# Reshaping a nanobody's interface with IcaR

The starting design is a 122-residue nanobody that sits across a mostly helical surface of IcaR, the repressor of the icaADBC biofilm operon in Staphylococcus aureus.

Target sequence: MKDKIIDNAITLFSEKGYDGTTLDDIAKSVNIKKASLYYHFDSKKSIYEQSVKCCFDYLNNIIMMNQNKSNYSIDALYQFLFEFIFDIEERYIRMYVQLSNTPEEFSGNIYGQIQDLNQSLSKEIAKFYDESKIKMTKEDFQNLILLFLESWYLKASFSQKFGAVEESKSQFKDEVYSLLNIFLKK

Starting nanobody: EVQLVESGGGVVQPGGSLRLSCAASGFIDDPYILYWYRQAAGIERELIASIILGRTTQYVDSVKGRFTISRDNSENTMYLQMNSLRAEDTGLYYCAATSLGSDDSVGRPNYWGQGTLVTVSS

In silico complex, binder last:
């Protein structure tokens, strides 16, 4: 029952945020009374904290699964970026975007988890750096690719909401090729 | 005491199948993420599959389409169905878990099994 509550809460929080989601909404989503939620969780705060933790664990698992690849070519970089944006469950990306609306009492912990995720991403992005092919420093490469990913979390979230996912994938491809023209030595 | 106990390892020919099991016990709060890791000789353990909230599955590319992770909530048992096995799948397979309320770093299991050996050889 705890897993089912958190699973449905992730969907609700991803769509409506913390303040926009009520305990009644959560209880209805799993067909129980509001009072029955308190058998499993102390508060909406506890449900939200565990929902956020699940989101970050999911995203970090994608990074961990990439760490032992034998191929770090530019083509593999495109696939990594595409998978990180479009091959994940939509509600997890929406949940991440909704963190911008998180109440102040959660902000310190959530900010720390964002920093840890970005550090792990930057380390993984660095493996794709090839001084012979890329005309900027490793640090500049890491920073620009990470900024590109962060902007695409928002863009992908909008495309999901407005039914434009296939158009968005095409735009993503065009934008990656534009970045390659900037980065690659010719 | 928290225990994760793997079983189902063995010797199999290339192209064969095995089903691994992980029995979980002793948790105060049931784990919400269950993992399979693999360790080949001389290499660090690698995460190969996970199941979050009994529903959301993730796989590394090298096993995607061949391996299936699943969970039986009524028996606190996780499974890894391994099909189309290859020689490079040889190694120790570890069950791992993360429970709610643990004070841990994100993306690391809190609990580990002892491993079950899978050997793919002709």
């Amino acid at each position: 029952m705890k897993d089912k509550i958190i699973d449905n809460a992730i969907t609700l929080f991803s769509e409506k945020g913390y303040d926009g989601t009520t305990l009644d909404d959560i209880a209805k989503s799993v067909n129980i009374k509001k009072a029955s939620l308190y058998y499993h969780f102390d508060s909406k705060k506890s449900i939200y904290e565990q929902s956020v933790k699940c989101c970050f664990d999911y995203l970090n698992n994608i990074i961990m699964m990439n760490q032992n690849k034998s191929n770090y070519s530019i083509d593999a970089l495109y696939q990594f970026l595409f998978e990180f944006i479009f091959d994940i469950e939509e509600r997890y990306i929406r949940m991440y975007v909704q963190l911008s609306n998180t109440p102040e009492e959660f902000s310190g912990n959530i900010y720390g988890q964002i920093q840890d995720l970005n550090q792990s991403l930057s380390k993984e992005i660095a493996k794709f750096y090839d001084e012979s092919k890329i005309k900027m420093t490793k640090e500049d490469f890491q920073n620009l690719i990470l900024l590109f990913l962060e902007s695409w979390y928002l863009k992908a979230s909008f495309s999901q909401k407005f039914g434009a996912v296939e158009e968005s994938k095409s735009q993503f491809k065009d934008e990656v090729y534009s970045l390659l023209n900037i980065f690659l030595k010719k | 005491e928290v225990q994760l106990v793997e079983s189902g390892g063995g010797v199999v020919q290339p192209g064969g199948s095995l089903r691994l099991s992980c029995a979980a016990s002793g948790f105060i709060d049931d784990p919400y993420i269950l993992y399979w890791y693999r360790q080949a000789a001389g290499i660090e353990r690698e995460l190969i599959a996970s199941i979050i909230l009994g529903r959301t599955t993730q796989y590394v590319d090298s096993v995607k389409g061949r391996f299936t992770i699943s969970r039986d909530n009524s028996e606190n048992t996780m499974y890894l169905q391994m099909n189309s096995l290859r020689a490079e799948d040889t190694g120790l397979y570890y069950c791992a878990a993360t429970s709610l309320g643990s004070d841990d770093s994100v993306g690391r299991p809190n609990y580990w099994g002892q491993g079950t050996l899978v050997t793919v050889s002709s």

Every structure and every change in binding described here comes from prediction, not experiment. Residues are numbered sequentially along each chain, not by an antibody scheme.

In the binder's CDR2, Leu53 nestles among the target's Asp3, Ile6, Asp7 and Cys54, while Ile52, Thr56 and Gln58 gather around the target's Tyr58. The binder's Arg55 and Arg71 form salt bridges with the target's Asp7 and Asp3, respectively. CDR1 and CDR3 both reach the helix bearing the target's Lys53 and Asp57, and framework residues Leu47 and Val60 rest against the target's Met65.

## CDR3 along the target helix

The first variant, p.Asp104Asn, comes out slightly ahead of the starting design in the prediction. The binder's Asp104 only grazes the target's Lys53, whereas Asn104 makes a backbone hydrogen bond to it. Removing a negative charge may help the loop settle near the target's acidic Asp57, although contacts shift elsewhere too. The mutation is kept, and this becomes the best design so far.

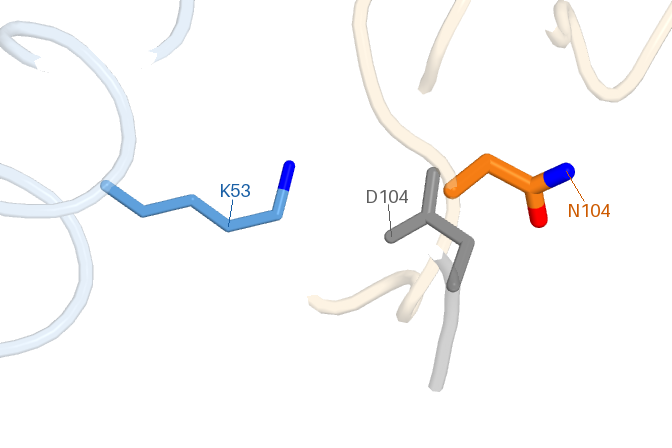
The p.Asp104Asn site, with the old side chain in gray, the new one in orange and the target's Lys53 in blue. These views use one predicted model apiece and draw its polar contacts as dashes; a bond that most other predictions lack is treated as absent in the text.

Adding p.Val106Gly leaves predicted binding about the same. The binder's Val106 lies against the target's Asp57, Asn61 and Met64, and glycine keeps no lasting contact. The valine's packing therefore seems to bring little net benefit. The mutation is not carried forward.

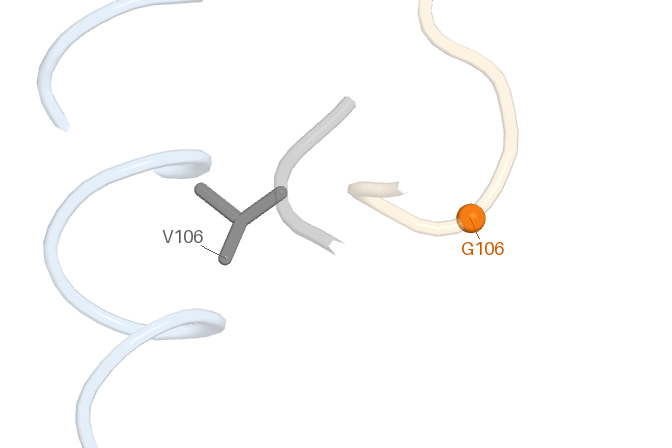
The p.Val106Gly site, with the old binder overlaid on the new pose and no target residue near enough to draw.

## The surface around the target's Asn61 and Met65

In CDR2, p.Gln58Leu is predicted to stabilize the complex. The binder's Gln58 touches the target's Tyr58, Asn61 and Met65 and hydrogen-bonds to Asn61. Leucine gives up that bond, keeps those neighbors and also reaches the target's Ile62. This patch is largely nonpolar, so burying a hydrocarbon side chain probably pays better than burying an amide. The best design so far now carries Leu58 and Asn104.

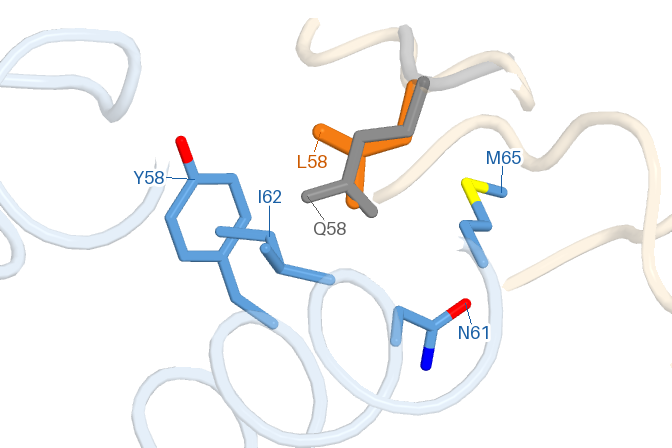
The p.Gln58Leu mutation among the target's Tyr58, Asn61, Ile62 and Met65.

With p.Tyr35Asn in CDR1, the predicted effect is negative. Either side chain only brushes the target's Asn61, so direct contact does not explain the result. Nearby, the binder's Ser50 loses its hydrogen bond to that asparagine, and the binder's Leu58 stops touching it. The large tyrosine ring may support these neighbors from within the nanobody. Tyr35 stays.

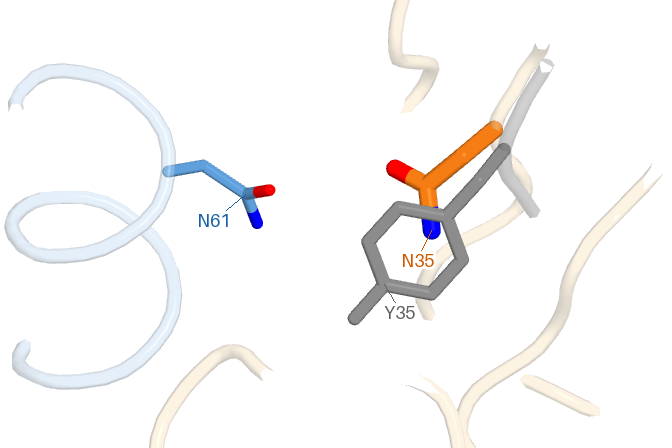
The p.Tyr35Asn mutation beside the target's Asn61.

## The rim of the interface

The reversal p.Asn104Asp scores level with the best design so far. With Leu58 present, neither residue at binder position 104 holds a consistent contact with the target. Asn104 is retained, but its earlier small advantage looks uncertain or dependent on the surrounding sequence.

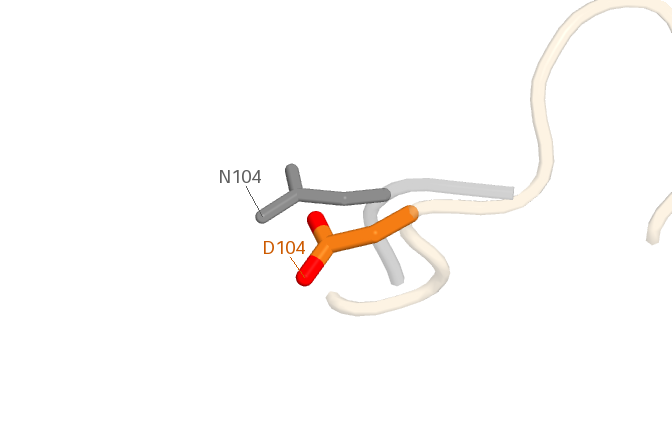
The p.Asn104Asp site, with no target residue within drawing distance.

In CDR1, p.Asp29Tyr makes no appreciable difference to the prediction. The binder's Asp29 forms a salt bridge with the target's Lys2. Tyrosine loses the charge pairing but still leans on that lysine, touches the target's His40 and hydrogen-bonds to the backbone of its Tyr39. Meanwhile the binder's Val106 loses some packing. The gains and losses appear to cancel, and Asp29 remains.

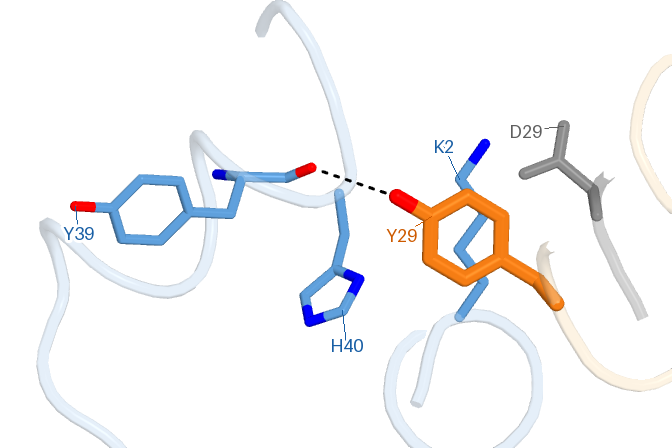
The p.Asp29Tyr mutation with the target's Lys2, Tyr39 and His40.

The predicted effect of p.Tyr59Ser, in CDR2, is neutral. Both residues merely skim the target's Met65, which suggests that the ring adds little to the interface. The neighboring binder residue, Leu58, loses its contact with that methionine without an evident penalty. The design keeps Tyr59.

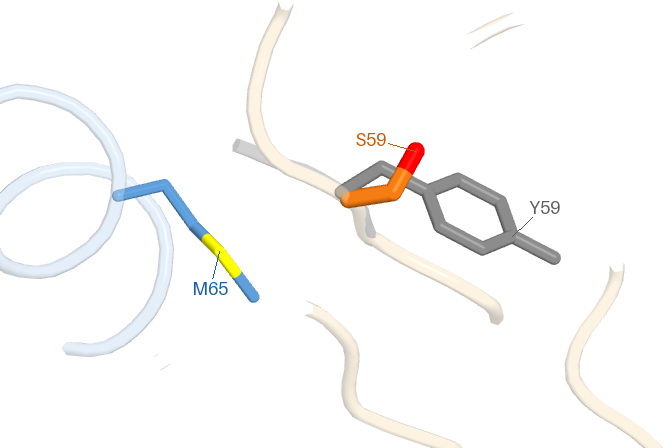
The p.Tyr59Ser mutation next to the target's Met65.

## CDR2 and CDR1 near the target's N-terminal helix

The p.Leu53Lys variant scores far below the best design so far and is set aside. The binder's Leu53 fits against the target's Ile6 and Cys54, flanked by Asp3 and Asp7. With lysine, the complex cannot be modeled reliably, so there are no new contacts to interpret. The nearby aspartates might seem to invite a positive charge, but the likelier reading is that this spot needs nonpolar packing and makes a charge costly to bury.

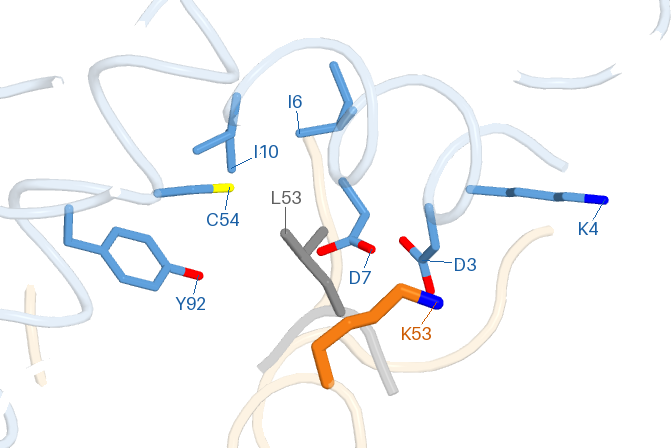
The p.Leu53Lys site with the target's Asp3, Lys4, Ile6, Asp7, Ile10, Cys54 and Tyr92.

Further along CDR2, p.Thr56Ile comes out even in the prediction. The binder's Thr56 contacts the target's Tyr58 and hydrogen-bonds to its Glu89. Isoleucine has no hydroxyl for that bond and lies against the target's Tyr58 and Tyr92, while the binder's Arg55 picks up a salt bridge to Glu89. Polar and nonpolar arrangements seem to serve about equally well here, and Thr56 is left in place.

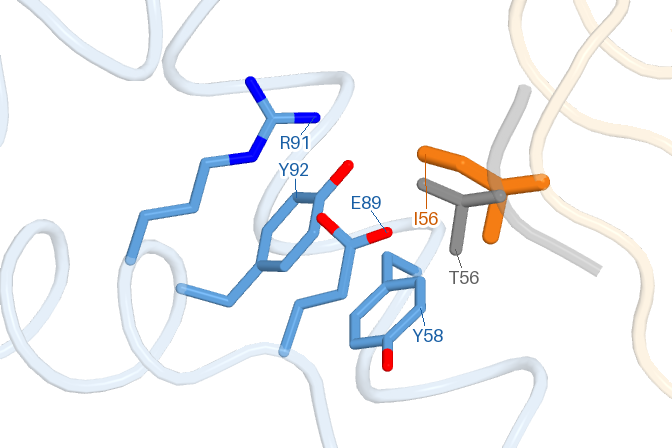
The p.Thr56Ile mutation among the target's Tyr58, Glu89, Arg91 and Tyr92.

Back in CDR1, p.Asp29Gln is predicted neither to stabilize nor to destabilize the complex. Glutamine lets go of the target's Lys2, and the binder's Asp30 takes over the salt bridge. An adjacent acid can apparently cover for the missing one. Asp29 stays, although neither replacement suggests that it is essential.

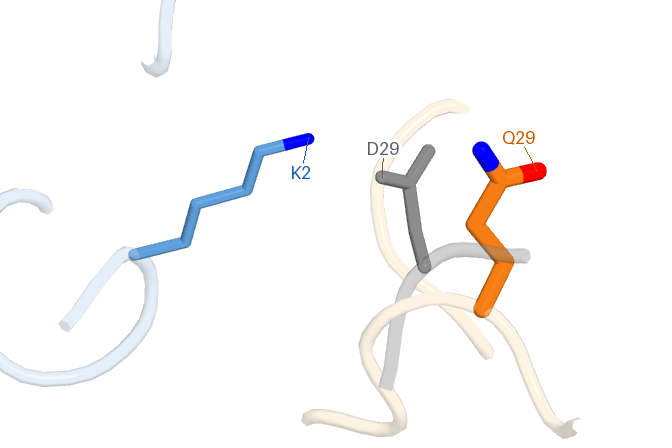
The p.Asp29Gln mutation near the target's Lys2.

## The glycines of CDR3

Introducing p.Gly101Ala leaves the prediction essentially unchanged. Neither glycine nor alanine engages the target consistently, and small packing shifts elsewhere run in both directions. There seems to be room for a methyl group but nothing for it to gain, so Gly101 is retained.

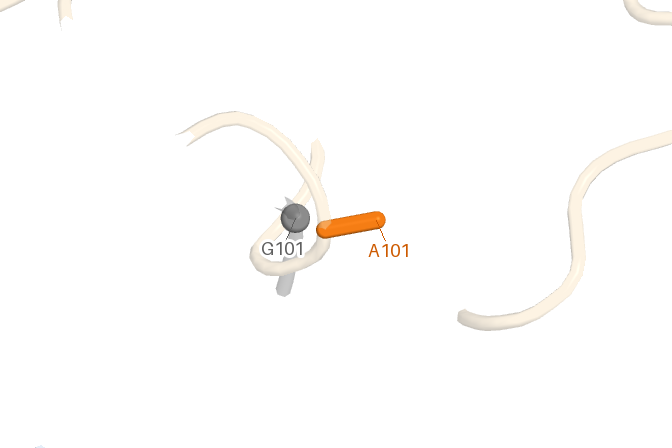
The p.Gly101Ala site, with no target residue close enough to show.

The p.Gly107Asp variant falls slightly behind in the prediction. The binder's Gly107 makes a backbone hydrogen bond to the target's Asp57, whereas aspartate loses that bond and touches the target's Met64. New backbone bonds elsewhere in CDR3 do not make up the difference. A side chain may disturb the loop's close approach, and a negative one may also be repelled by Asp57. The mutation is dropped.

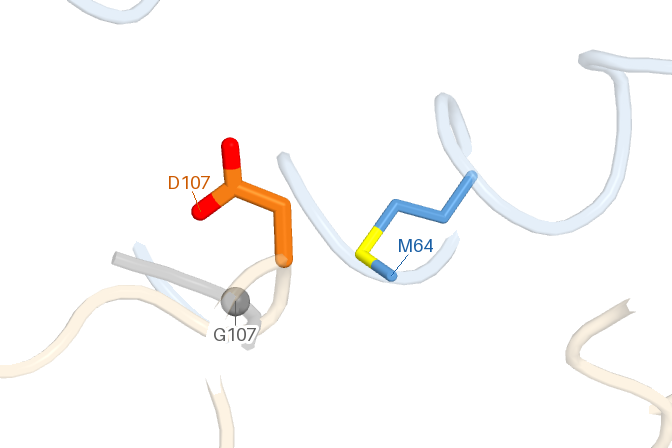
The p.Gly107Asp mutation by the target's Met64, with the old binder overlaid on the new pose.

## CDR2 beside the target's Ile6 and Cys54

For p.Leu53Glu, the predicted effect is strongly negative. Glutamate loses leucine's contacts with the target's Asp3, Ile6 and Cys54. It forms a salt bridge with the target's Arg91, but also sits against the like-charged Asp7. The disturbance extends to CDR1, where Tyr32 loses its hydrogen bonds to the target's Lys53 and Asp57.

Charges of both signs fare badly at binder position 53, so repulsion alone is an unlikely explanation. Replacing a well-fitted hydrophobic group with a charged one accounts for both results. Leu53 stays.

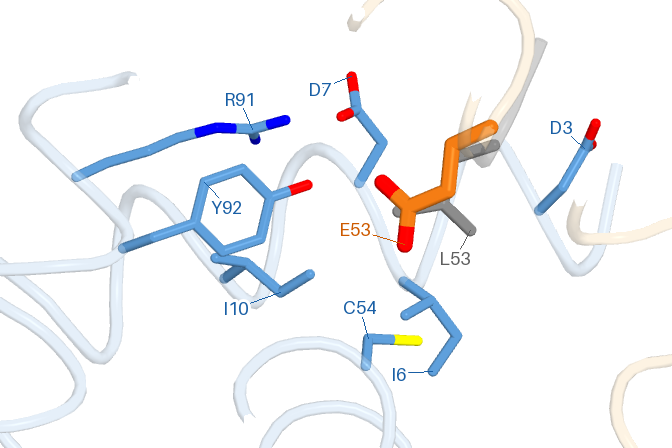
The p.Leu53Glu mutation with the target's Asp3, Ile6, Asp7, Ile10, Cys54, Arg91 and Tyr92.

## The CDR3 backbone and the target's Asp57

The p.Asp103Pro mutation is predicted to destabilize the complex slightly, and it is not kept. Neither residue has a persistent contact with the target, so direct interactions offer no explanation. Proline restricts the backbone and removes an amide hydrogen, which may nudge the loop toward a less suitable shape.

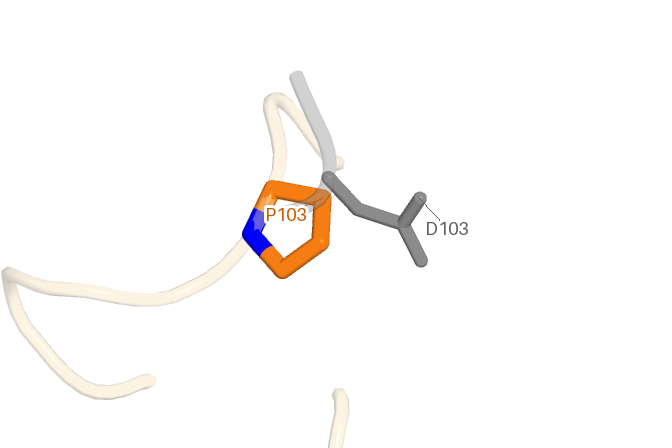
The p.Asp103Pro site, with no target residue near enough to appear.

With p.Gly107Asn, the design scores a little below the best design so far. Asparagine rests on the target's Asp57 and hydrogen-bonds to its backbone, replacing the bond made by glycine's own backbone. CDR1 also loses polar contacts with the target's Lys2 and Lys53. Since neutral asparagine and charged aspartate both cost a little, glycine's small size or backbone freedom probably matters more than charge. Gly107 remains.

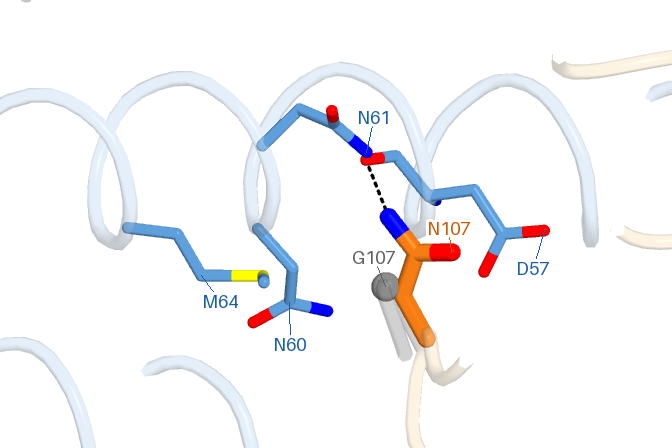
The p.Gly107Asn mutation alongside the target's Asp57, Asn60, Asn61 and Met64.

Tried on the design that now carries Leu58, p.Val106Gly comes out ahead in the prediction and becomes the best design so far. Here the binder's Val106 presses against the target's Phe56, Asp57 and Asn60, whereas glycine only skirts Asp57, Asn60 and Met64. The binder's Asn104 regains its backbone hydrogen bond to the target's Lys53. Removing a branched side chain may let the loop lie more comfortably along the helix.

The same mutation is neutral in the earlier design with Gln58, where the valine sits differently. A result can thus depend on the rest of the sequence, and a neutral mutation can be worth revisiting.

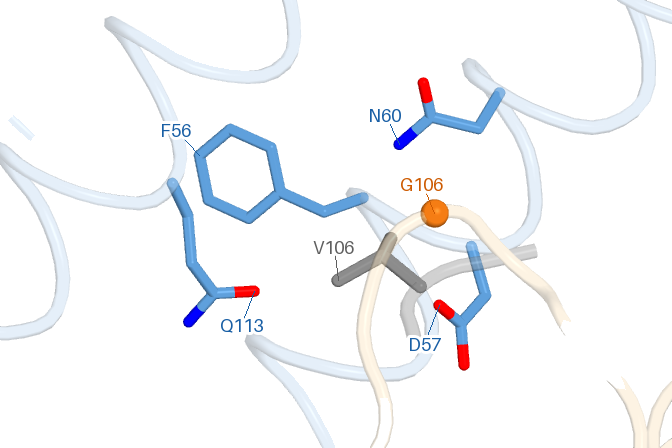
The p.Val106Gly mutation with the target's Phe56, Asp57, Asn60 and Gln113.

At the base of CDR3, p.Thr98Asn scores on a par with the best design so far. The binder's Thr98 has only glancing contact with the target's Lys53 and Asp57, and asparagine has none that lasts. The binder's Tyr32 gains packing against both residues while its Asn104 loses hydrogen bonding to that lysine, perhaps an even trade. Thr98 is kept.

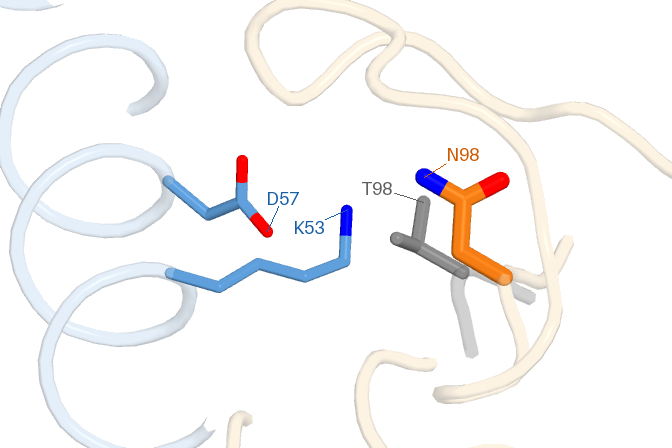
The p.Thr98Asn mutation near the target's Lys53 and Asp57.

## The interface as a whole

The best design overall carries p.Gln58Leu, p.Asp104Asn and p.Val106Gly, and it comes out far ahead of the starting nanobody in the prediction. Its interface is modeled with confidence.

Final nanobody: EVQLVESGGGVVQPGGSLRLSCAASGFIDDPYILYWYRQAAGIERELIASIILGRTTLYVDSVKGRFTISRDNSENTMYLQMNSLRAEDTGLYYCAATSLGSDNSGGRPNYWGQGTLVTVSS

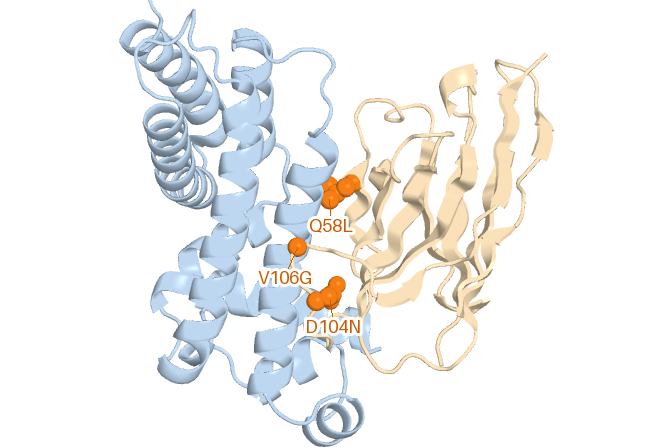
The final complex, with IcaR in pale blue, the nanobody in pale orange and the side chains that differ from the start as orange spheres.

Against this face of IcaR, the predictions favor nonpolar anchors in CDR2. Leucine suits binder position 53, against the target's Ile6 and Cys54, and binder position 58, against the target's Tyr58, Ile62 and Met65. The binder's Leu47, Ile52 and Val60 extend that packing, and its Arg55 and Arg71 pair with the target's Asp7 and Asp3, although no variant tests these residues.

In CDR3, the predictions favor a backbone that can approach the target's Lys53 and Asp57. That means glycine at binder position 107 and, with Leu58 present, at 106, along with a weak preference at most for asparagine at 104. Binder positions 29, 56, 59, 98 and 101 tolerate the replacements tried without gaining from them.

Above all, the predictions argue against a charge at binder position 53, however inviting the charged target residues around it look. They also disfavor exchanging the binder's Tyr35 ring for a small polar group such as asparagine and, more mildly, placing proline at 103 or a side chain at 107.